# Reading a nanobody interface on a Fusarium protein

Our starting design is a 120-residue nanobody, modelled against a Fusarium protein listed as "Chromosome 2, complete genome", of which this may be one domain.

Target: MAPSLDHVFTMRMYTSPAKAVVIPEAKGKNHRIIAFLTHGNIKGSGFEAELQPGGADWILRDPETNTGHLDVRVQFRNSEGHSFYIYFQGVLQIDDKWMEVFTGGPKARTLEFGENYWLSAPVLETSHPDFKWVERSEFVGELRWFIDEDGSVAVENAIYKVLPSSG

Starting nanobody: QVQLQESGGGLVQAGGSLRLSCAASGSFDNIRSMDWDRQAPGKQRELVATINVLGDTKYADSVKGRFTISRDNAKNTVYLQMNSLKPEDTAVYYCNARAYDDNDKRVQYWGQGTQVTVSS

In silico complex, binder last:
Amino acid sequence: MAPSLDHVFTMRMYTSPAKAVVIPEAKGKNHRIIAFLTHGNIKGSGFEAELQPGGADWILRDPETNTGHLDVRVQFRNSEGHSFYIYFQGVLQIDDKWMEVFTGGPKARTLEFGENYWLSAPVLETSHPDFKWVERSEFVGELRWFIDEDGSVAVENAIYKVLPSSG
Amino acid sequence: QVQLQESGGGLVQAGGSLRLSCAASGSFDNIRSMDWDRQAPGKQRELVATINVLGDTKYADSVKGRFTISRDNAKNTVYLQMNSLKPEDTAVYYCNARAYDDNDKRVQYWGQGTQVTVSS
């Protein structure tokens, strides 16, 4: 029997691909892409909060395999003063669909979860007393590009709590 | 705002070479991709070559192996090196840039075009 997954939160984190920092051949053959995550929200399990300034994804791209290695730190706060701190590493397949959104091409669109390999291993911390269970849990996340009605670009991360196979 | 200025077009004999340049000015850091397109008289505009901010390139099948797109970030300039030119390469060549503007909307900027004429 395998562990099972229970969806608990979705983050929507807006970015500006035009403002991403690109450093070709950073200390070698890999490329650094820094995507600033400027606003958005987290929602799920009866909790919601707004993305706070200062977060980003410090992606390291391997151009031989077109693999992006994610390195994200983000923080959320609600009107009651409760906070989540979330950080994750992950793996991204930088395929043509992903690149079309990043470059602003005419075929840019919202992707469905699972259209490419874009997964994360989030770690969560919180000041909310009812949600301290996140600090005693393991998670996986599935990401996608999301383009909303006005054309704004976000990364969504659907976060799943991992449940043991015998539970 | 991004403004694009092409140069390097002209008349050349078949088998010859030309190098087109596209200098970008304005908000150059917003550009995510630069393309060369061409349009022959009475034909639809077609993509010739593209280079993105990561340095990846793609080419139309009709020019693959003969044309090379490159980027000089220090000069904010994109080049199209055209070798082994054929009369069917005769067209107006347009530089264009794809970007996200300050409101995070997809935009495309076009140059005025430069004529390339290949005589047989």

All three binding loops reach the target. CDR1 rests against target Pro17, Ala18 and Thr103. CDR2 meets a largely hydrophobic patch around Val22, Ile33 and Met99, with salt bridges to Arg61 and Asp96. CDR3 stretches from Ser16 to the Gly104–Ala108 loop and Asp150. Numbering is sequential along each chain, without an antibody scheme.

Every structure and every effect on binding here comes from computation rather than experiment. Each variant is built on the running best and compared with it.

## 1. Tyr100→Leu

We begin in CDR3, where Tyr100 lies against target Pro17, Ala18, Gly104 and Val153 and hydrogen-bonds to the backbone of Val101. Leucine is predicted to be damaging. It keeps the first three neighbors but loses Val153 and the hydrogen bond. A branched side chain probably fills this site less well than a flat ring.

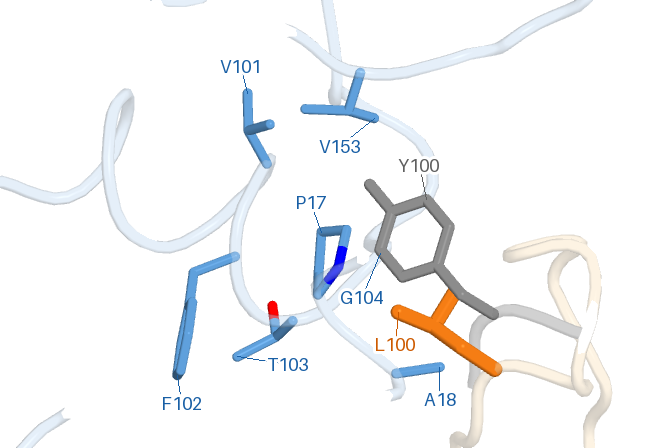
Tyr100→Leu near target Pro17, Ala18, Val101 and Val153, with the old side chain gray, the new one orange and target residues blue. Here and below, any dashes link polar atoms that lie close in one sampled model; the text follows the consensus of the predictions, so the two can differ.

## 2. Arg98→Asn

Arg98, also in CDR3, leans on target Pro106. The prediction for asparagine is advantageous, and this becomes the running best. Asn98 sits against target Gly105, while binder Tyr100 gains target Thr103 and binder Lys105 hydrogen-bonds to target Ser152. The shorter, neutral side chain may let CDR3 settle more comfortably.

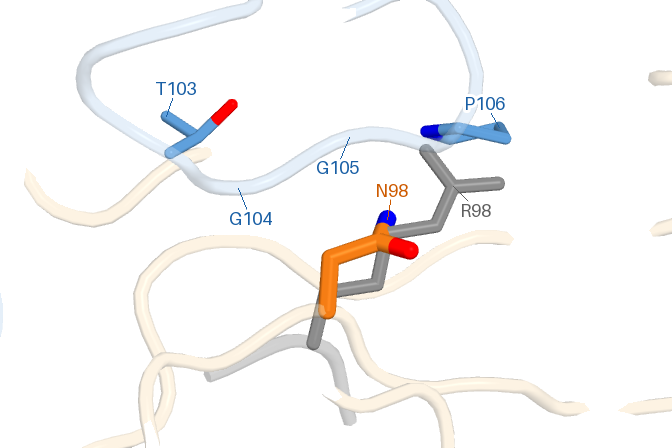
Arg98→Asn beside target Gly105 and Pro106.

## 3. Asp56→Tyr and Lys58→Tyr

These CDR2 residues form salt bridges, Asp56 with target Arg61 and Lys58 with target Asp96. Replacing both is predicted to be damaging. Tyr56 finds target Met99, and Tyr58 makes no lasting contact. The added packing apparently cannot repay the lost charge pairs, though we cannot say which matters more.

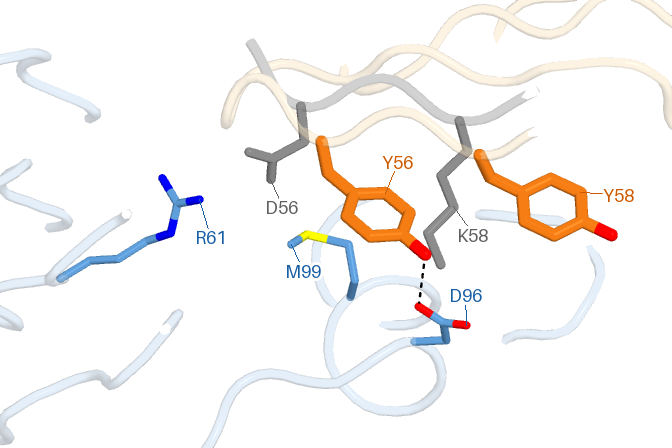
Asp56→Tyr and Lys58→Tyr with target Arg61, Asp96 and Met99.

## 4. Leu54→His and Tyr100→Trp

Leu54 in CDR2 nestles among target Val22, Ile33, Arg61 and Met99, while Tyr100 occupies its site between target Pro17 and Val153. This variant is predicted to be severely damaging. It yields no reliable binding arrangement, so we have no new contacts to read. Histidine may be too polar, or tryptophan too bulky, or both.

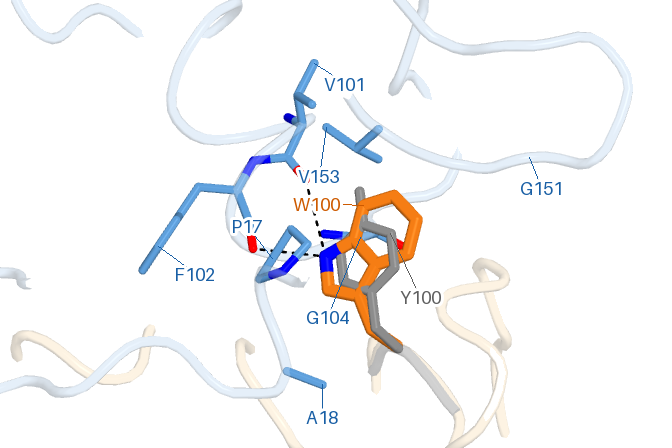
Tyr100→Trp with target Pro17, Ala18, Val101 and Val153.

## 5. Ala99→Gly and Arg106→Tyr

In CDR3, Ala99 only grazes target Thr103 and Gly104. Arg106 contacts target Gly104 and Ala108 and hydrogen-bonds to the backbone of Gly105. Together the mutations are predicted to be highly damaging. Gly99 stays at the margin, and Tyr106 lies along target Gly104 to Pro106 without the hydrogen bond. Exposed backbone may suit arginine's flexible donors better, but the pair does not isolate that effect.

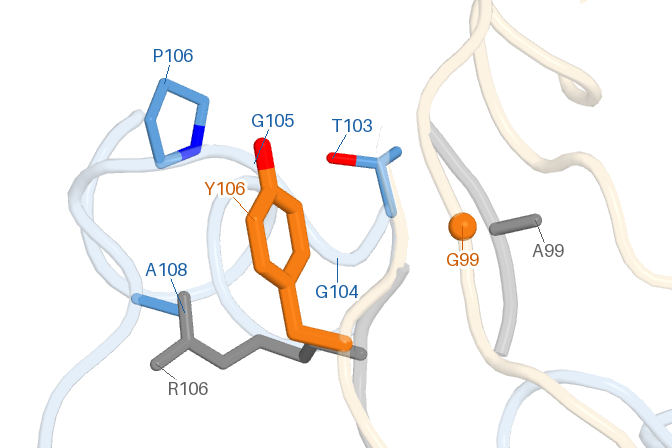
Arg106→Tyr and Ala99→Gly along target Thr103 to Pro106 and Ala108.

## 6. Tyr100→Phe

Now we remove only the hydroxyl from Tyr100, which bonds to the target's Val101 backbone and also reaches Val153. The mutation is predicted to be tolerated, and the running best keeps tyrosine. Phe100 still covers target Pro17, Ala18, Thr103 and Gly104. It gives up the hydrogen bond and Val153, just as leucine does, which suggests that the aromatic ring is what counts.

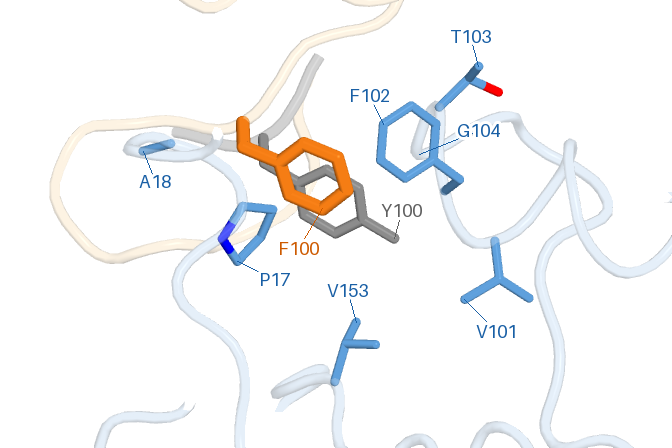
Tyr100→Phe among target Pro17, Ala18, Val101, Thr103 and Gly104.

## 7. Thr57→Ile and Ala99→Gly

Thr57 in CDR2 has no persistent target contact, and Ala99 brushes target Thr103 and Gly104. This combination is predicted to be advantageous, so both mutations join the running best. Ile57 stays clear of the target, while Gly99 makes a backbone-to-backbone hydrogen bond with Thr103, although that bond fades in subsequent models. Losing the methyl may allow a closer approach, but isoleucine could contribute indirectly. The result also points suspicion at Arg106→Tyr in variant 5.

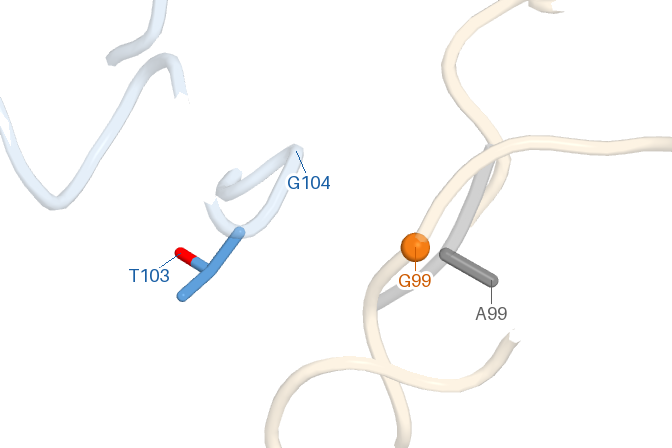
Ala99→Gly beside target Thr103 and Gly104.

## 8. Leu54→Ile and Asp102→Phe

Leu54 now touches target Val22, His31, Ile33, Arg61 and Met99, while Asp102 in CDR3 just skims target Lys19. The predicted effect is damaging. Ile54 retains most of the packing and adds backbone hydrogen bonds to target His31 and Arg61, and the binder's new Phe102 hardly reaches target Ala18. These contacts do not explain the loss.

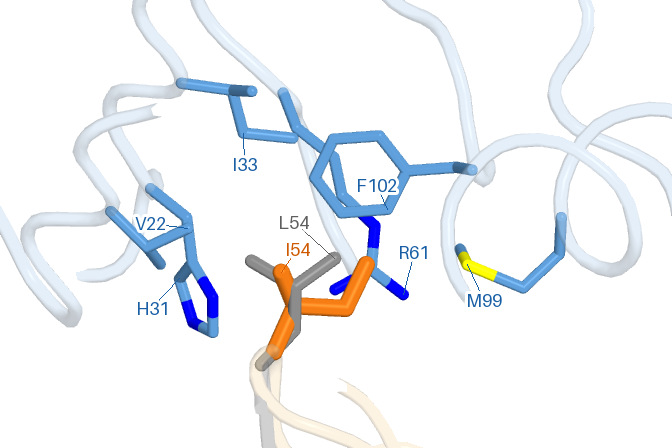
Leu54→Ile among target Val22, His31, Ile33, Arg61 and Met99.

## 9. Val53→Arg and Tyr100→Ile

Val53 in CDR2 lightly touches target Val22 and Phe102, and Tyr100 rests on target Pro17, Ala18, Gly104 and Val153. Changing both is predicted to be severely damaging, and the model cannot place the nanobody with confidence. Losing the ring fits the leucine result, but a large charged residue beside a hydrophobic patch could also be responsible.

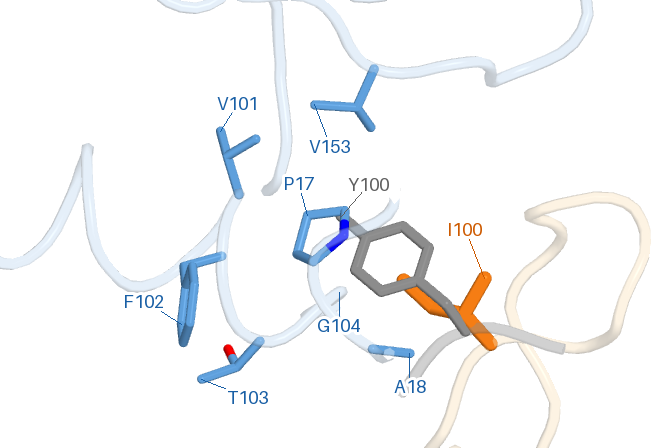
Tyr100→Ile with target Pro17, Ala18, Gly104 and Val153.

## 10. Phe28→Thr and Leu54→Phe

Phe28 in CDR1 makes no consistent target contact, whereas Leu54 sits in the patch formed by target Val22, His31, Ile33, Arg61 and Met99. The pair is predicted to be advantageous, and both are carried forward. Phe54 trades target Arg61 for Phe102 and keeps the other neighbors. A larger hydrophobic ring plausibly fills the patch better, though Thr28, still off the interface, may share the credit.

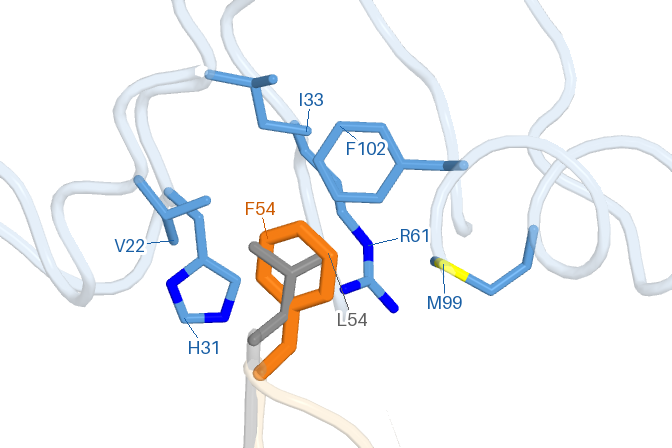
Leu54→Phe among target Val22, His31, Ile33, Met99 and Phe102.

## 11. Asn98→Tyr and Gly99→Ala

Back in CDR3, Asn98 touches target Gly105, and Gly99 grazes target Thr103 and Gly104. This variant is predicted to be damaging. Tyr98 spreads across target Gly104 to Pro106 and Ala99 stays peripheral, but binder Arg106 loses its hydrogen bond to the Gly104 backbone. Extra bulk at either position may crowd the two loops.

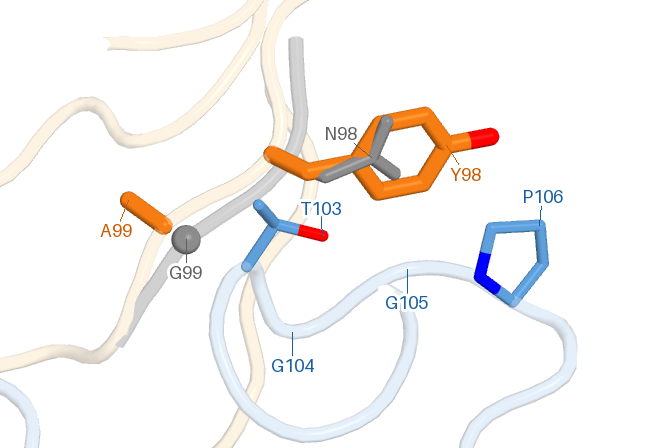
Asn98→Tyr and Gly99→Ala against target Thr103 to Pro106.

## 12. Asn98→Ala and Asp104→Lys

Asn98 rests on target Gly105. Asp104, further along CDR3, hydrogen-bonds to target Ser16 and the Ala18 backbone and touches Pro17. The prediction is strongly damaging. Ala98 makes only faint contact, and Lys104 exchanges the original hydrogen bonds for one to target Thr38. Binder Lys105 also loses its salt bridge to target Asp150 and its bond to Ser152. The charge reversal may unsettle this stretch, though alanine could add to the cost.

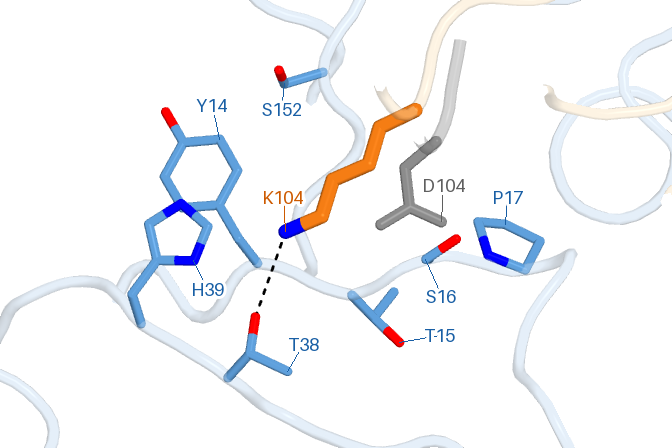
Asp104→Lys near target Ser16, Pro17 and Thr38.

## 13. Phe54→Thr and Lys105→Asn

Phe54 fills the target's hydrophobic patch. Lys105 in CDR3 pairs with target Asp150 and hydrogen-bonds to its backbone and to Ser152. Mutating both is predicted to be very damaging. Thr54 gains a hydrogen bond to target Arg61 but retains only Val22 and Ile33 from the old packing, and Asn105 loses its hold on the target. Both sites appear weakened, so neither can take the blame alone.

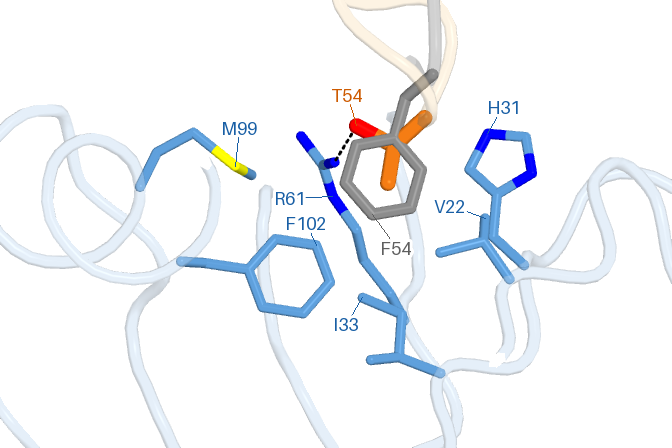
Phe54→Thr with target Val22, His31, Ile33, Arg61, Met99 and Phe102.

## 14. Gly99→Asn and Asp104→Val

Gly99 sits lightly by target Thr103 and Gly104, and Asp104 bonds to target Ser16 and the Ala18 backbone. Here the predicted outcome is heavily damaging. Asn99 adds little, while Val104 touches Ser16 but has no side-chain group for hydrogen bonding. Once again binder Lys105 loses its salt bridge and its bond to target Ser152. Asp104 may help position its neighbor, although both variants suggesting this carry a second mutation.

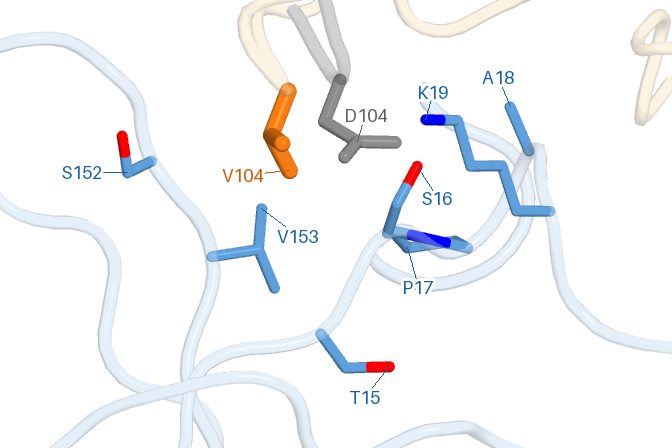
Asp104→Val near target Ser16, Pro17, Ala18 and Ser152.

## 15. Gly99→His and Arg106→Gln

Gly99 has only glancing contact with the target, while Arg106 hydrogen-bonds to the backbone of target Gly104 and Gly105 and leans on Pro106. The pair is predicted to be severely damaging. His99 remains marginal, and Gln106 preserves the backbone bonds but loses Pro106. Elsewhere, binder Asp104 and Lys105 lose hydrogen bonds to target Ala18 and Ser152, respectively. Histidine's bulk or the loss of arginine's reach and charge may shift CDR3.

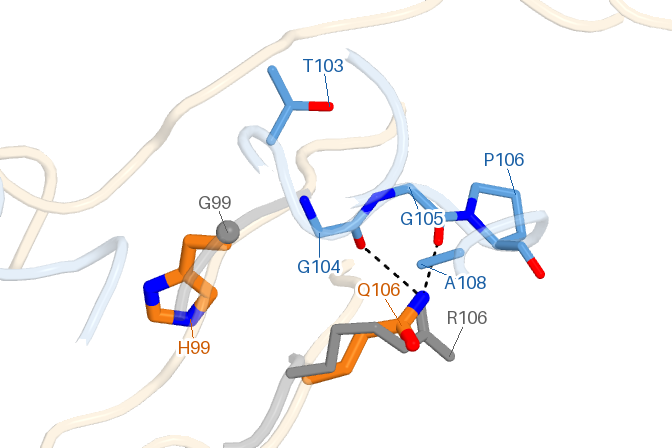
Arg106→Gln and Gly99→His along target Thr103 to Pro106.

## 16. Arg32→Val

In CDR1, Arg32 hydrogen-bonds to the target's Pro17 backbone and rests on Thr103. Valine is predicted to be tolerated, and the running best retains arginine. Val32 packs against target Ala18, Phe102 and Thr103, and binder Asp104 gains a salt bridge to target Lys19. These gains may offset the missing hydrogen bond.

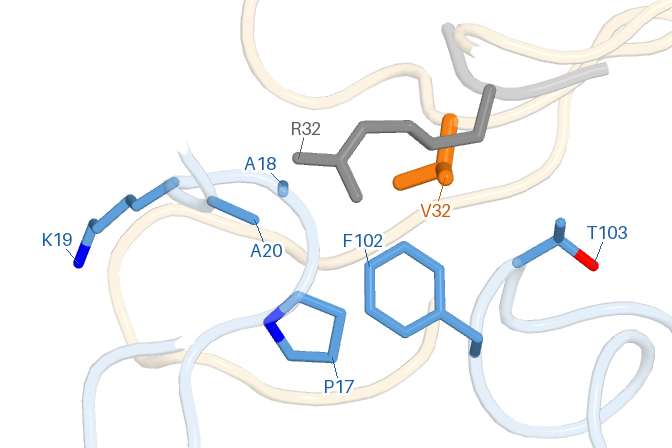
Arg32→Val near target Pro17, Ala18, Phe102 and Thr103.

## 17. Asp56→Arg

Asp56 in CDR2 forms a salt bridge with target Arg61. Reversing its charge is predicted to be highly damaging. Arg56 pairs with target Asp96 instead, and binder Phe54 slips from target His31 toward Arg61. The likely trouble is a positive charge placed near target Arg61, with binder Lys58 already serving Asp96. One salt bridge need not be worth another.

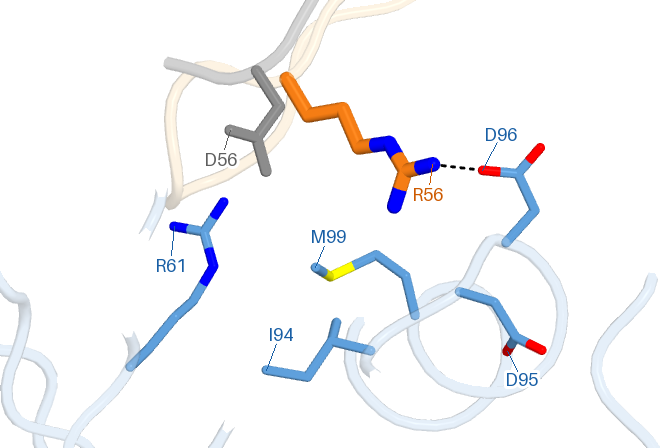
Asp56→Arg with target Arg61 and Asp96.

## What this target wants

The overall best is variant 10, carrying Phe28→Thr, Leu54→Phe, Thr57→Ile, Arg98→Asn and Ala99→Gly. It is predicted to bind far better than the start, with a confidently modelled interface.

Final nanobody: QVQLQESGGGLVQAGGSLRLSCAASGSTDNIRSMDWDRQAPGKQRELVATINVFGDIKYADSVKGRFTISRDNAKNTVYLQMNSLKPEDTAVYYCNANGYDDNDKRVQYWGQGTQVTVSS

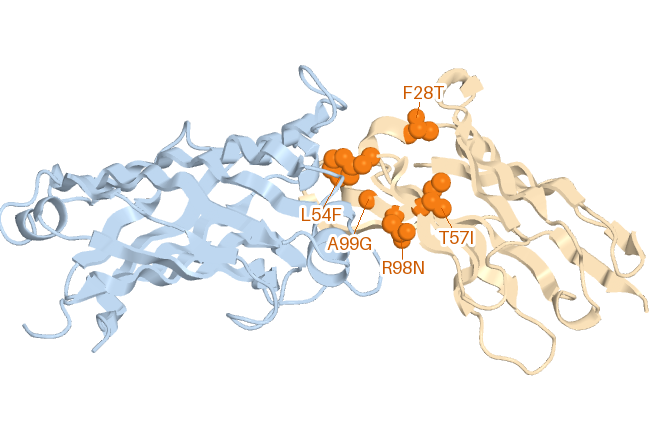
The whole final complex, with the target pale blue, the binder pale orange and side chains that differ from the start as orange spheres.

The predictions favor aromatic rings at two binder positions: phenylalanine at 54, against target Val22, Ile33, Met99 and Phe102, and tyrosine or phenylalanine at 100, against target Pro17, Ala18 and Gly104. Around them they favor matched charges, with binder Asp56 facing target Arg61, Lys58 facing Asp96 and Lys105 facing Asp150. Binder Asp104 supplies hydrogen bonds near target Ser16, and binder Arg106 does so along the target's glycine-rich loop.

Beside that loop, the preference is for compact binder residues, asparagine at 98 and glycine at 99, while position 32 accepts arginine or valine. The clearest things to avoid, each tested alone, are a positive charge at 56 and leucine at 100. Paired mutations argue more tentatively against polar residues at 54, bulk at 98 or 99, and replacing the charged side chains at 104 to 106.